Engineer: The target is an XRE family transcriptional regulator from Beijerinckia.

Target sequence: MIINFPEIDPADRAVGLRVRKWREKRGMSLAELAAALHLTRSEMIRAEDGRAHLSATQLYAATLHLHIPMRLLFEDYEMR

Starting minibinder: DDESFEDEIEDMKRMLAGLRYMIRRMLERIKNSDEVSEEAISFLRYLIDVFIELRELLQNEAEREEQ

This is the structural model for those sequences.
Amino acid sequence: MIINFPEIDPADRAVGLRVRKWREKRGMSLAELAAALHLTRSEMIRAEDGRAHLSATQLYAATLHLHIPMRLLFEDYEMR
Amino acid sequence: DDESFEDEIEDMKRMLAGLRYMIRRMLERIKNSDEVSEEAISFLRYLIDVFIELRELLQNEAEREEQ
Repeated sequence: MIINFPEIDPADRAVGLRVRKWREKRGMSLAELAAALHLTRSEMIRAEDGRAHLSATQLYAATLHLHIPMRLLFEDYEMR
Repeated sequence: DDESFEDEIEDMKRMLAGLRYMIRRMLERIKNSDEVSEEAISFLRYLIDVFIELRELLQNEAEREEQ
């Protein structure tokens, strides 16, 4: 039995990459989004790489600051 | 500001309805699919957790207003 770590949760990876995608599309720096979510730069980097889990509240805050609907953080998988 | 607060609550309700729709669509796809990947299930679980947590946040705020 493998006890978690270091495997990346596929959902965390997918959501994190979408957060990075939209942050870049909006021209927002990583530091700016990190501050908006009350995360350090290091924590934000890990989240965008899928190495950390973003809570429901953090995702909601991200959508508000990026001006996107929540569905876009989940959309690609749902629409296939 | 009571009006601003009600607008935020309505925005959250709209978001929750959208999430619920996405969850139903994903469940229908899984039910009708020959292959269901672990990635798809993990993604659905995350989406459901987000829905539940935000719905609970909304309910707690609504109960606080009544008191």

Analyst: Every structure and binding verdict here comes from computation, not measurement.

Engineer: The first mutant has glutamine in place of the binder's Met22, lysine in place of Arg29 and threonine in place of Glu53. The originals rest against the target's Arg71 and Phe74, Met79, and Ala56, respectively. What happens?

Analyst: By the model, it is about as likely to bind, so the starting design stays the baseline. All keep their partners, and Gln22 adds hydrogen bonds to the backbone of Arg71 and Phe74 without evident benefit.

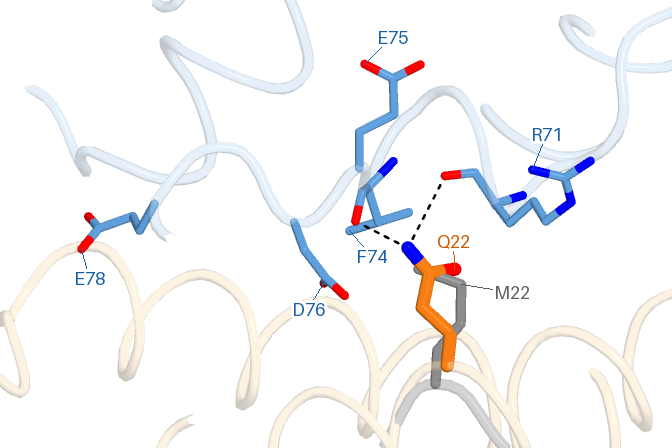
Glutamine in place of Met22 near the target's Arg71 and Phe74, with the old side chain gray, the new one orange and target residues blue. Throughout, dashed lines are the polar contacts of just the one model drawn; only those that persist from model to model count as bonds in the text.

Engineer: What about glutamate in place of the binder's Asp49, on the second helix, which has no steady target contact?

Analyst: The model finds this mutant more likely to bind, and it becomes the baseline. Glu49 lies against the target's His53 and hydrogen bonds to it, probably because an extra carbon gives the carboxylate enough reach. The binder's Ser42 also gains a hydrogen bond to the backbone of the target's Ala11.

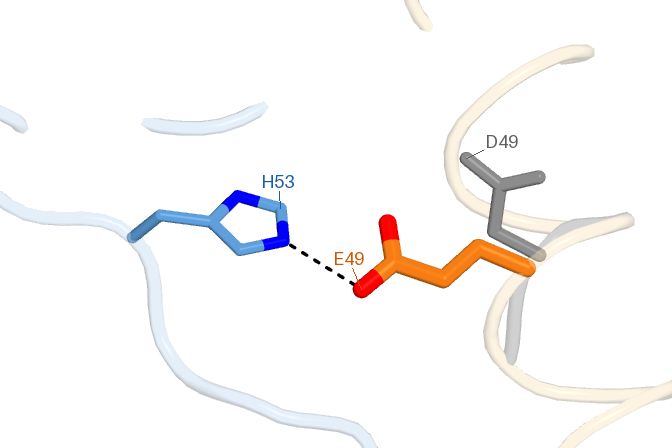
Glutamate in place of Asp49, beside the target's His53.

Engineer: And leucine in place of the binder's Phe5, which sits on the first helix, clear of the target?

Analyst: Predicted binding hardly moves, and the baseline stays. Leucine makes no lasting contact either.

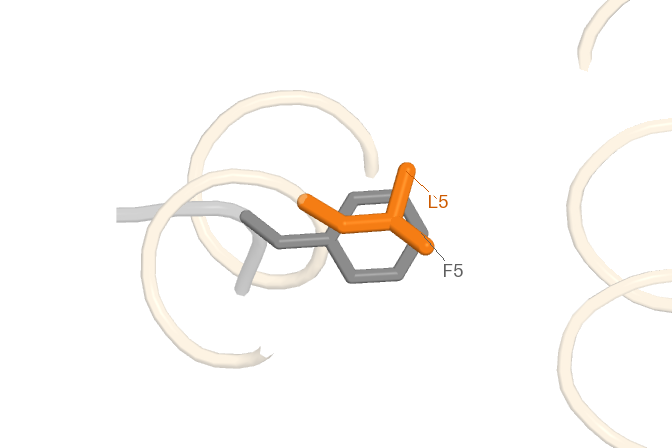
Leucine in place of Phe5, with no target residue close enough to draw.

Engineer: Take glutamine in place of Met26, methionine in place of Phe43 and aspartate in place of Glu53. On the target, Met26 touches Tyr77, Phe43 touches Ala11, Ala14, Phe74 and Tyr77, and Glu53 touches Ala56.

Analyst: Binding is more likely, by the model, and all three swaps carry forward. Gln26 lets go of the target, Met43 keeps Ala11 and Phe74, Asp53 keeps Ala56, and the binder's Met22 picks up Glu75. Flexible methionine may fit more easily than a rigid ring, but the contacts don't explain the gain or single out a swap.

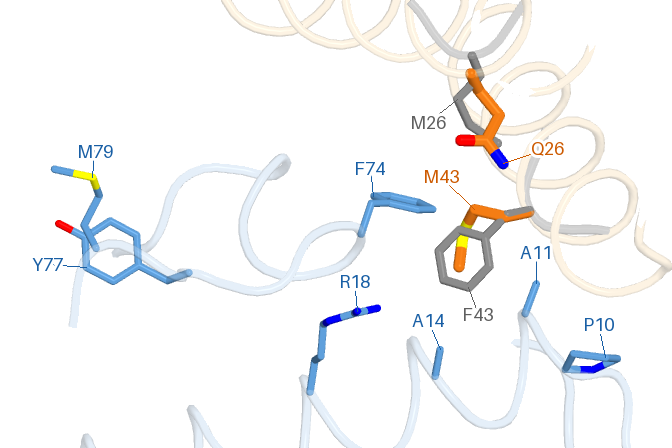
Methionine in place of Phe43 and glutamine in place of Met26, near the target's Ala11, Phe74 and Tyr77.

Engineer: Consider alanine in place of Leu19, leucine in place of Tyr46 and glutamate in place of Leu54. Leu19 meets the target's Met70, and Leu54 its Ala56 and Tyr60. Tyr46 nestles among the target's Ala11, Val15, His53, Leu59 and Phe74, hydrogen bonding to the backbone of the target's own Leu54.

Analyst: This mutant is far less likely to bind, by the model, and is dropped. It has no reliable predicted placement. Shrinking Leu19, removing the tyrosine ring and putting charge on a nonpolar contact could each contribute.

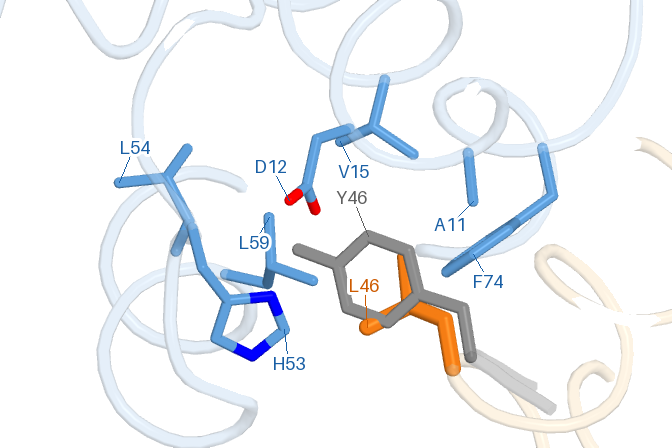
Leucine in place of Tyr46, among the target's Val15, His53, Leu59 and Phe74.

Engineer: How about just leucine in place of Met22, which now touches the target's Arg71, Phe74 and Glu75?

Analyst: The model sees little difference, so methionine stays. Leu22 keeps only Arg71, while the binder's Leu19 and Val50 now meet Phe74, perhaps compensating.

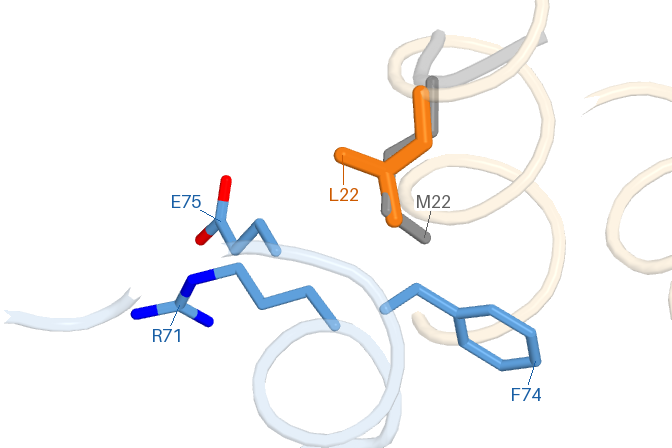
Leucine in place of Met22, near the target's Arg71, Phe74 and Glu75.

Engineer: Suppose we have valine in place of Met15, lysine in place of Met22 and asparagine in place of Tyr46. Met15 lies on the target's Tyr60 and Met70, Met22 on Arg71, Phe74 and Glu75, and Tyr46 fills its pocket by Val15 and Leu59.

Analyst: The predicted chance of binding falls sharply, and the baseline holds. The model cannot settle on a bound arrangement. Small, polar asparagine probably fills that pocket poorly, though lysine beside the target's Arg71, or the shorter valine, may also hurt.

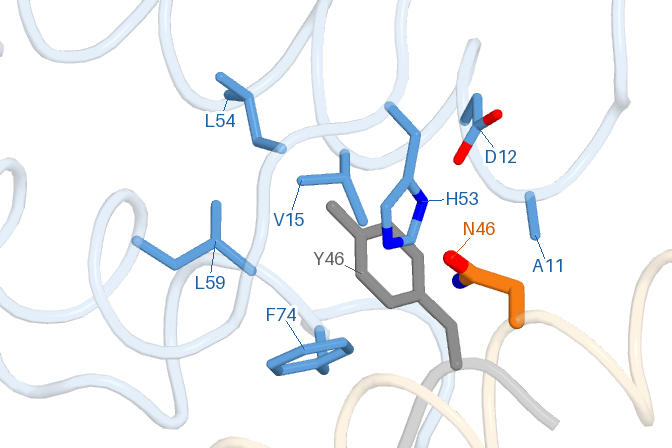
Asparagine in place of Tyr46, among the target's Val15, His53, Leu59 and Phe74.

Engineer: What of aspartate in place of both Glu38 and Glu39, with phenylalanine in place of Leu47? Glu38 sits near the like charge of the target's Glu7, Glu39 touches Pro10, and Leu47 touches Phe74.

Analyst: By the model, binding becomes much less likely, so none is kept. Asp38 has no steady partner, while Asp39 and Phe47 retain the old ones. The contacts leave the drop unexplained, though a bulky ring at 47 might crowd the interface.

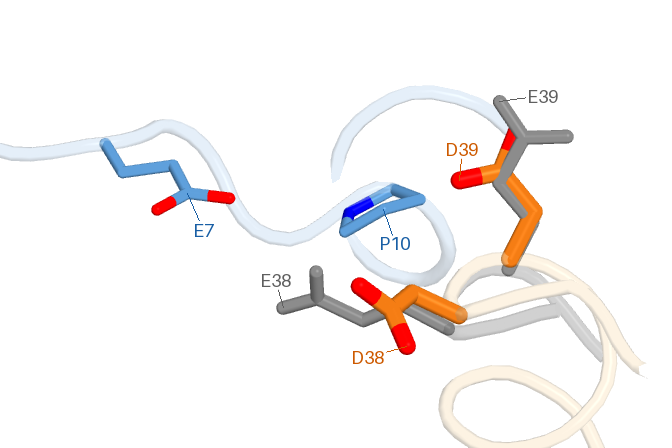
Aspartate in place of Glu38 and Glu39, near the target's Glu7 and Pro10.

Engineer: Now glycine in place of Met43, and alanine in place of both Tyr46 and Glu49. Met43 covers the target's Ala11 and Phe74, Tyr46 occupies the adjoining pocket, and Glu49 bonds to His53.

Analyst: The model rates it far less likely to bind, and the baseline stands. No dependable complex emerges. These swaps strip away nonpolar surface and hydrogen bonding groups together, and glycine may also loosen the helix.

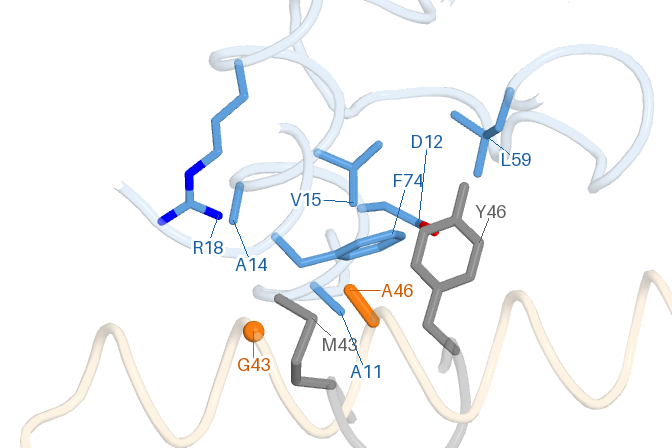
Alanine in place of Tyr46 and glycine in place of Met43, near the target's Ala11, Val15 and Phe74.

Engineer: And glutamine in place of Leu47, histidine in place of Glu49 and leucine in place of Val50? The originals contact the target's Phe74, His53 and Ala56, respectively.

Analyst: That mutant is much less likely to bind, by the model, and is set aside. Gln47 still meets Phe74, and Leu50 spreads onto Leu59 and Phe74, but His49 loses His53. The binder's Tyr46 also loses its backbone hydrogen bond, and Met22 leaves Glu75. Extra bulk may nudge the tyrosine aside, and added nonpolar contact apparently cannot offset the losses.

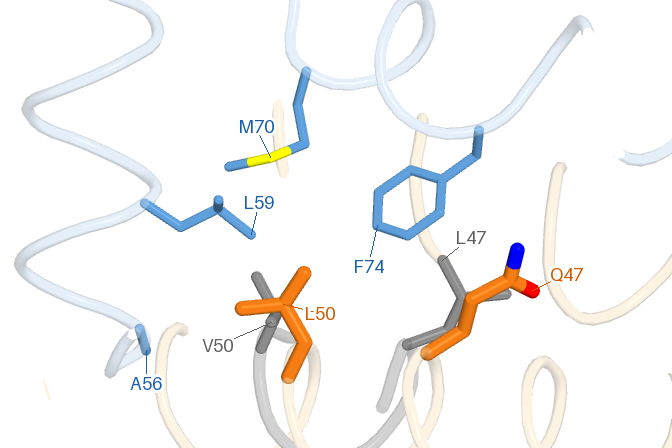
Leucine in place of Val50 and glutamine in place of Leu47, near the target's Ala56, Leu59 and Phe74.

Engineer: Does lysine in place of the binder's Arg20, which has no regular target partner, matter?

Analyst: The modelled likelihood of binding stays level, and so the baseline remains. Lysine keeps the charge and likewise stays off the target.

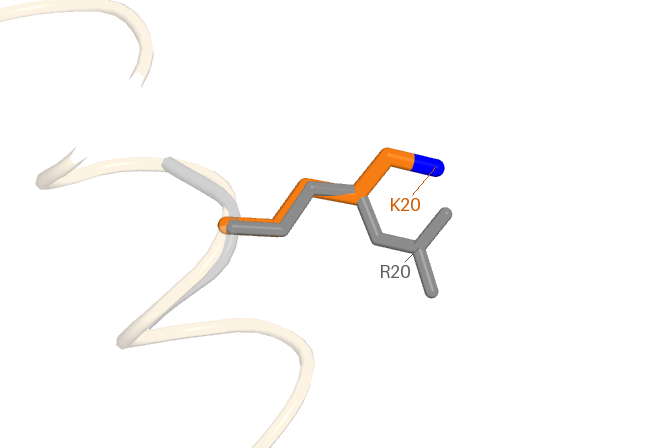
Lysine in place of Arg20, with no target residue close enough to draw.

Engineer: Next is asparagine in place of the binder's Asp11, threonine in place of Met15 and leucine in place of Glu61. Only Met15 steadily touches the target, at Tyr60 and Met70.

Analyst: This one is more likely to bind, by the model, and becomes the baseline. Asn11 hydrogen bonds to Tyr60, Thr15 keeps both partners, and Leu61 makes no steady contact. The new bond is a plausible cause, as is shedding negative charge, but no swap is tested alone.

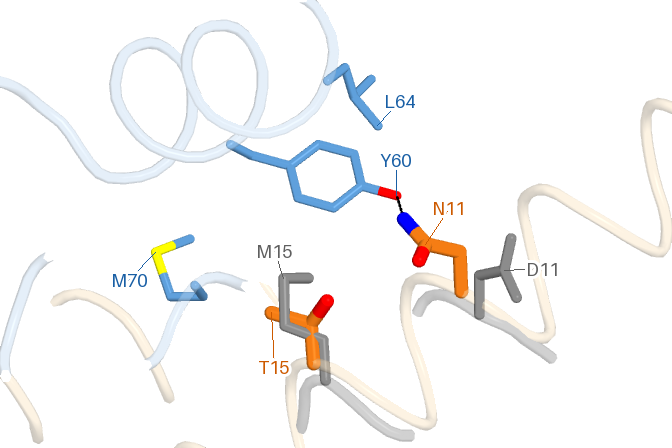
Threonine in place of Met15 and asparagine in place of Asp11, near the target's Tyr60 and Met70.

Engineer: What about arginine in place of Glu38, phenylalanine in place of Tyr46 and tyrosine in place of the binder's Leu54? Glu38 now has no steady partner, Tyr46 holds its pocket and backbone bond, and Leu54 touches the target's Ala56 and Tyr60.

Analyst: Binding is far less likely in the model, and the baseline is unchanged. Arg38 forms a salt bridge with the target's Glu7 and touches Pro10. Phe46 keeps the ring contacts but lacks the hydroxyl for the backbone bond. Tyr54 trades Ala56 for Met70, and the binder's Val50 gains Phe74, while Asn11 and Thr15 lose Tyr60. The missing hydroxyl and crowding around Tyr60 are both suspects.

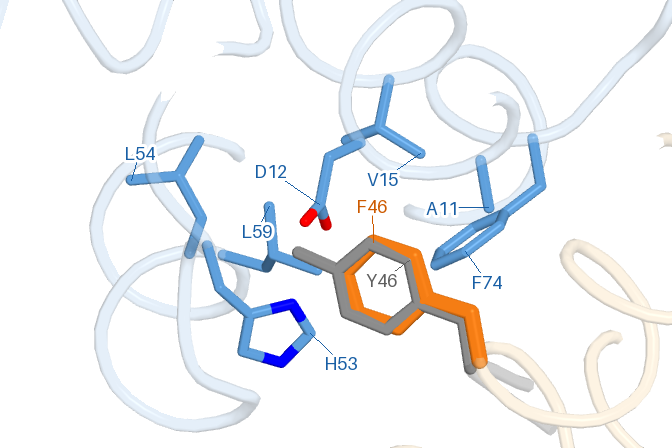
Phenylalanine in place of Tyr46, among the target's Val15, His53, Leu54 and Phe74.

Engineer: And alanine in place of Glu39, which leans on the target's Pro10?

Analyst: It is no more or less likely to bind, by the model, so glutamate stays. Alanine still touches Pro10, suggesting that this contact needs neither length nor charge.

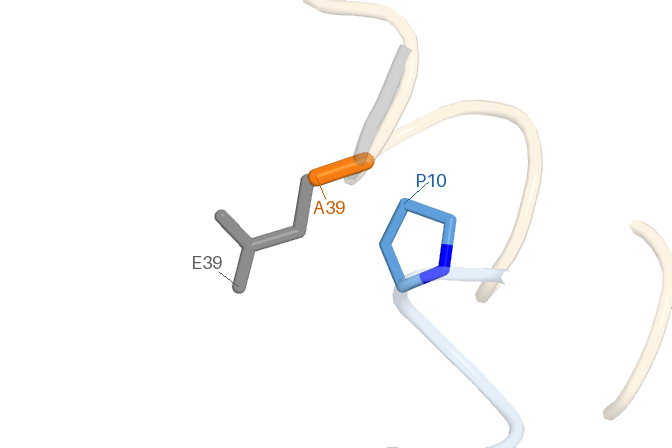
Alanine in place of Glu39, beside the target's Pro10.

Engineer: Take lysine in place of Glu8, glycine in place of Met12 and aspartate in place of Glu49. Glu8 grazes the target's Tyr60, Met12 rests on it, and Glu49 bonds to His53.

Analyst: The model makes this mutant less likely to bind, and it is discarded. Lys8 and Gly12 only brush Tyr60, and Asp49 loses His53. Reversing the earlier gain at 49 probably costs something, and losing the methionine may add to it.

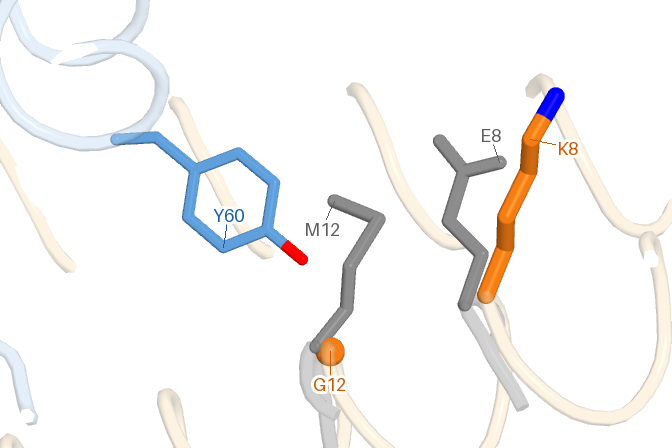
Glycine in place of Met12 and lysine in place of Glu8, near the target's Tyr60.

Engineer: How does arginine in place of the binder's Glu6, which lacks a target partner, fare?

Analyst: Predicted binding is essentially unchanged, as is the baseline. Arginine finds no partner either, which is probably why the charge reversal is tolerated.

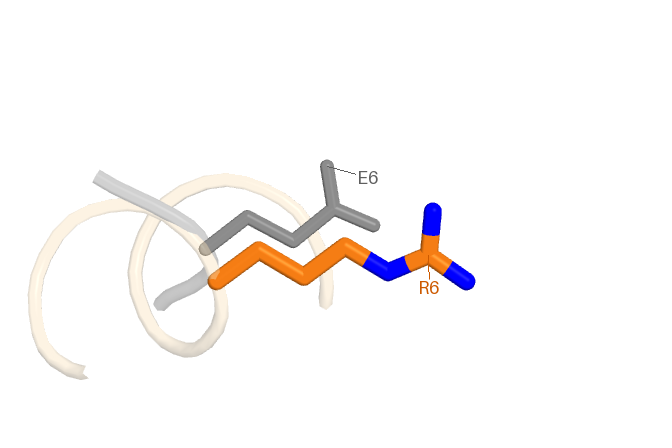
Arginine in place of Glu6, with no target residue close enough to draw.

Engineer: Consider leucine in place of Met12, with alanine in place of both Arg29 and Glu39. Met12 touches the target's Tyr60 and Glu39 its Pro10, while Arg29 no longer has a steady contact.

Analyst: By the model it is a draw, and the baseline stays. Leu12 and Ala39 preserve those contacts and Ala29 makes none, so little seems to change at the interface.

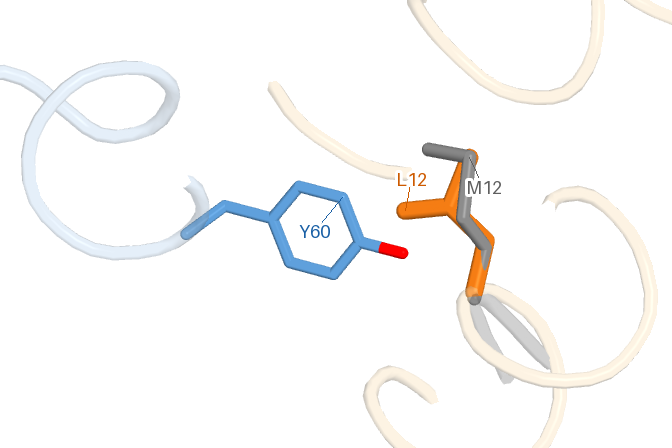
Leucine in place of Met12, beside the target's Tyr60.

Engineer: What about lysine in place of Glu8, isoleucine in place of Tyr46 and tyrosine in place of Leu47? Glu8 skims the target's Tyr60, Tyr46 sits in its pocket, and Leu47 meets Phe74.

Analyst: The mutant is far less likely to bind, by the model, and is not kept. Its position on the target is unresolved. Isoleucine offers neither ring nor hydroxyl, and tyrosine may be too bulky at 47.

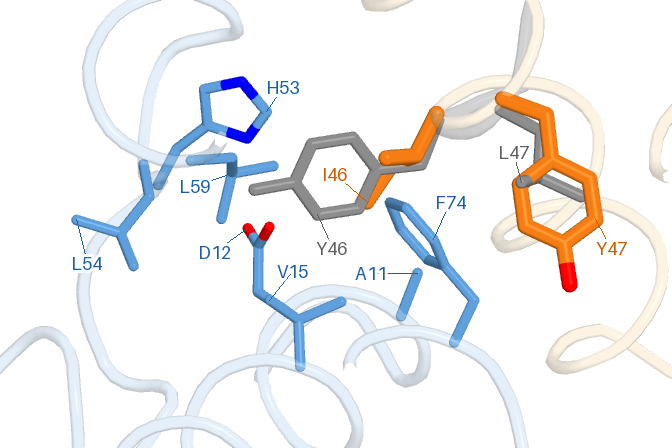
Isoleucine in place of Tyr46 and tyrosine in place of Leu47, near the target's Val15, Leu59 and Phe74.

Engineer: And leucine in place of Met12 alone, at that contact with the target's Tyr60?

Analyst: The model finds binding about equally likely, so methionine remains. Leucine also lies against Tyr60, suggesting either nonpolar side chain serves.

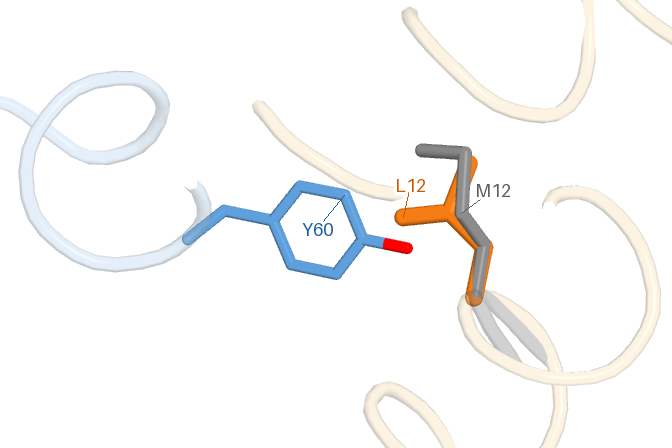
Leucine in place of Met12 as a single swap, next to the target's Tyr60.

Engineer: Which design comes out best?

Analyst: The baseline carrying Asn11, Thr15, Gln26, Met43, Glu49, Asp53 and Leu61. By the model, it is far more likely to bind than the start, with a confidently predicted interface.

Final sequence: DDESFEDEIENMKRTLAGLRYMIRRQLERIKNSDEVSEEAISMLRYLIEVFIDLRELLQNLAEREEQ

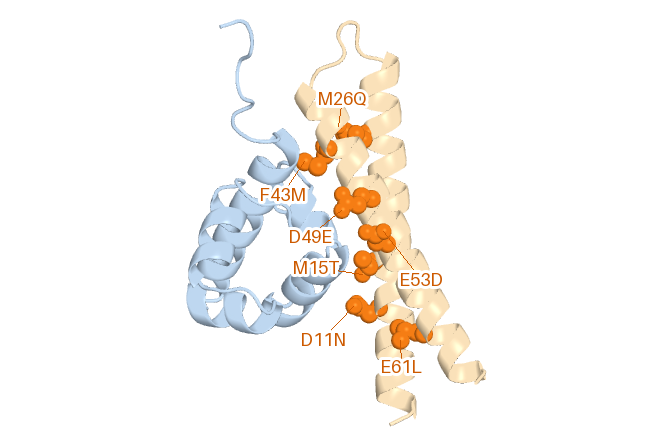
The whole final complex, with the target pale blue, the binder pale orange and side chains that differ from the start as orange spheres.

Engineer: So what does this target want from a binder?

Analyst: On the binder's second helix, the predictions favor tyrosine at 46, its ring among the target's Ala11, Val15, His53, Leu59 and Phe74 and its hydroxyl reaching the backbone of the target's Leu54. Every mutant replacing it fares far worse, though always with other swaps. Glutamate at 49, long enough to reach His53, is the only gain isolated by a single swap. Around them, the model favors moderate nonpolar side chains: Met43 and Leu47 against Phe74, and Val50 and the binder's Leu54 against Ala56. Ser42 adds hydrogen bonds to the target's Asp9 and Ala11.

On the first helix, the favored design surrounds the target's Tyr60 with Asn11, methionine or leucine at 12, and Thr15. Leu19 covers Met70, Met22 meets Arg71 and Phe74, and Arg25 forms a salt bridge with Glu75. Binder positions 5, 6, 20, 29 and 39 tolerate the swaps that leave their contacts as they were. The predictions argue against losing Tyr46 or shortening Glu49 and, less certainly, against glycine at contact positions, extra bulk at 47, 50 or 54, and polar side chains at 47 or 54.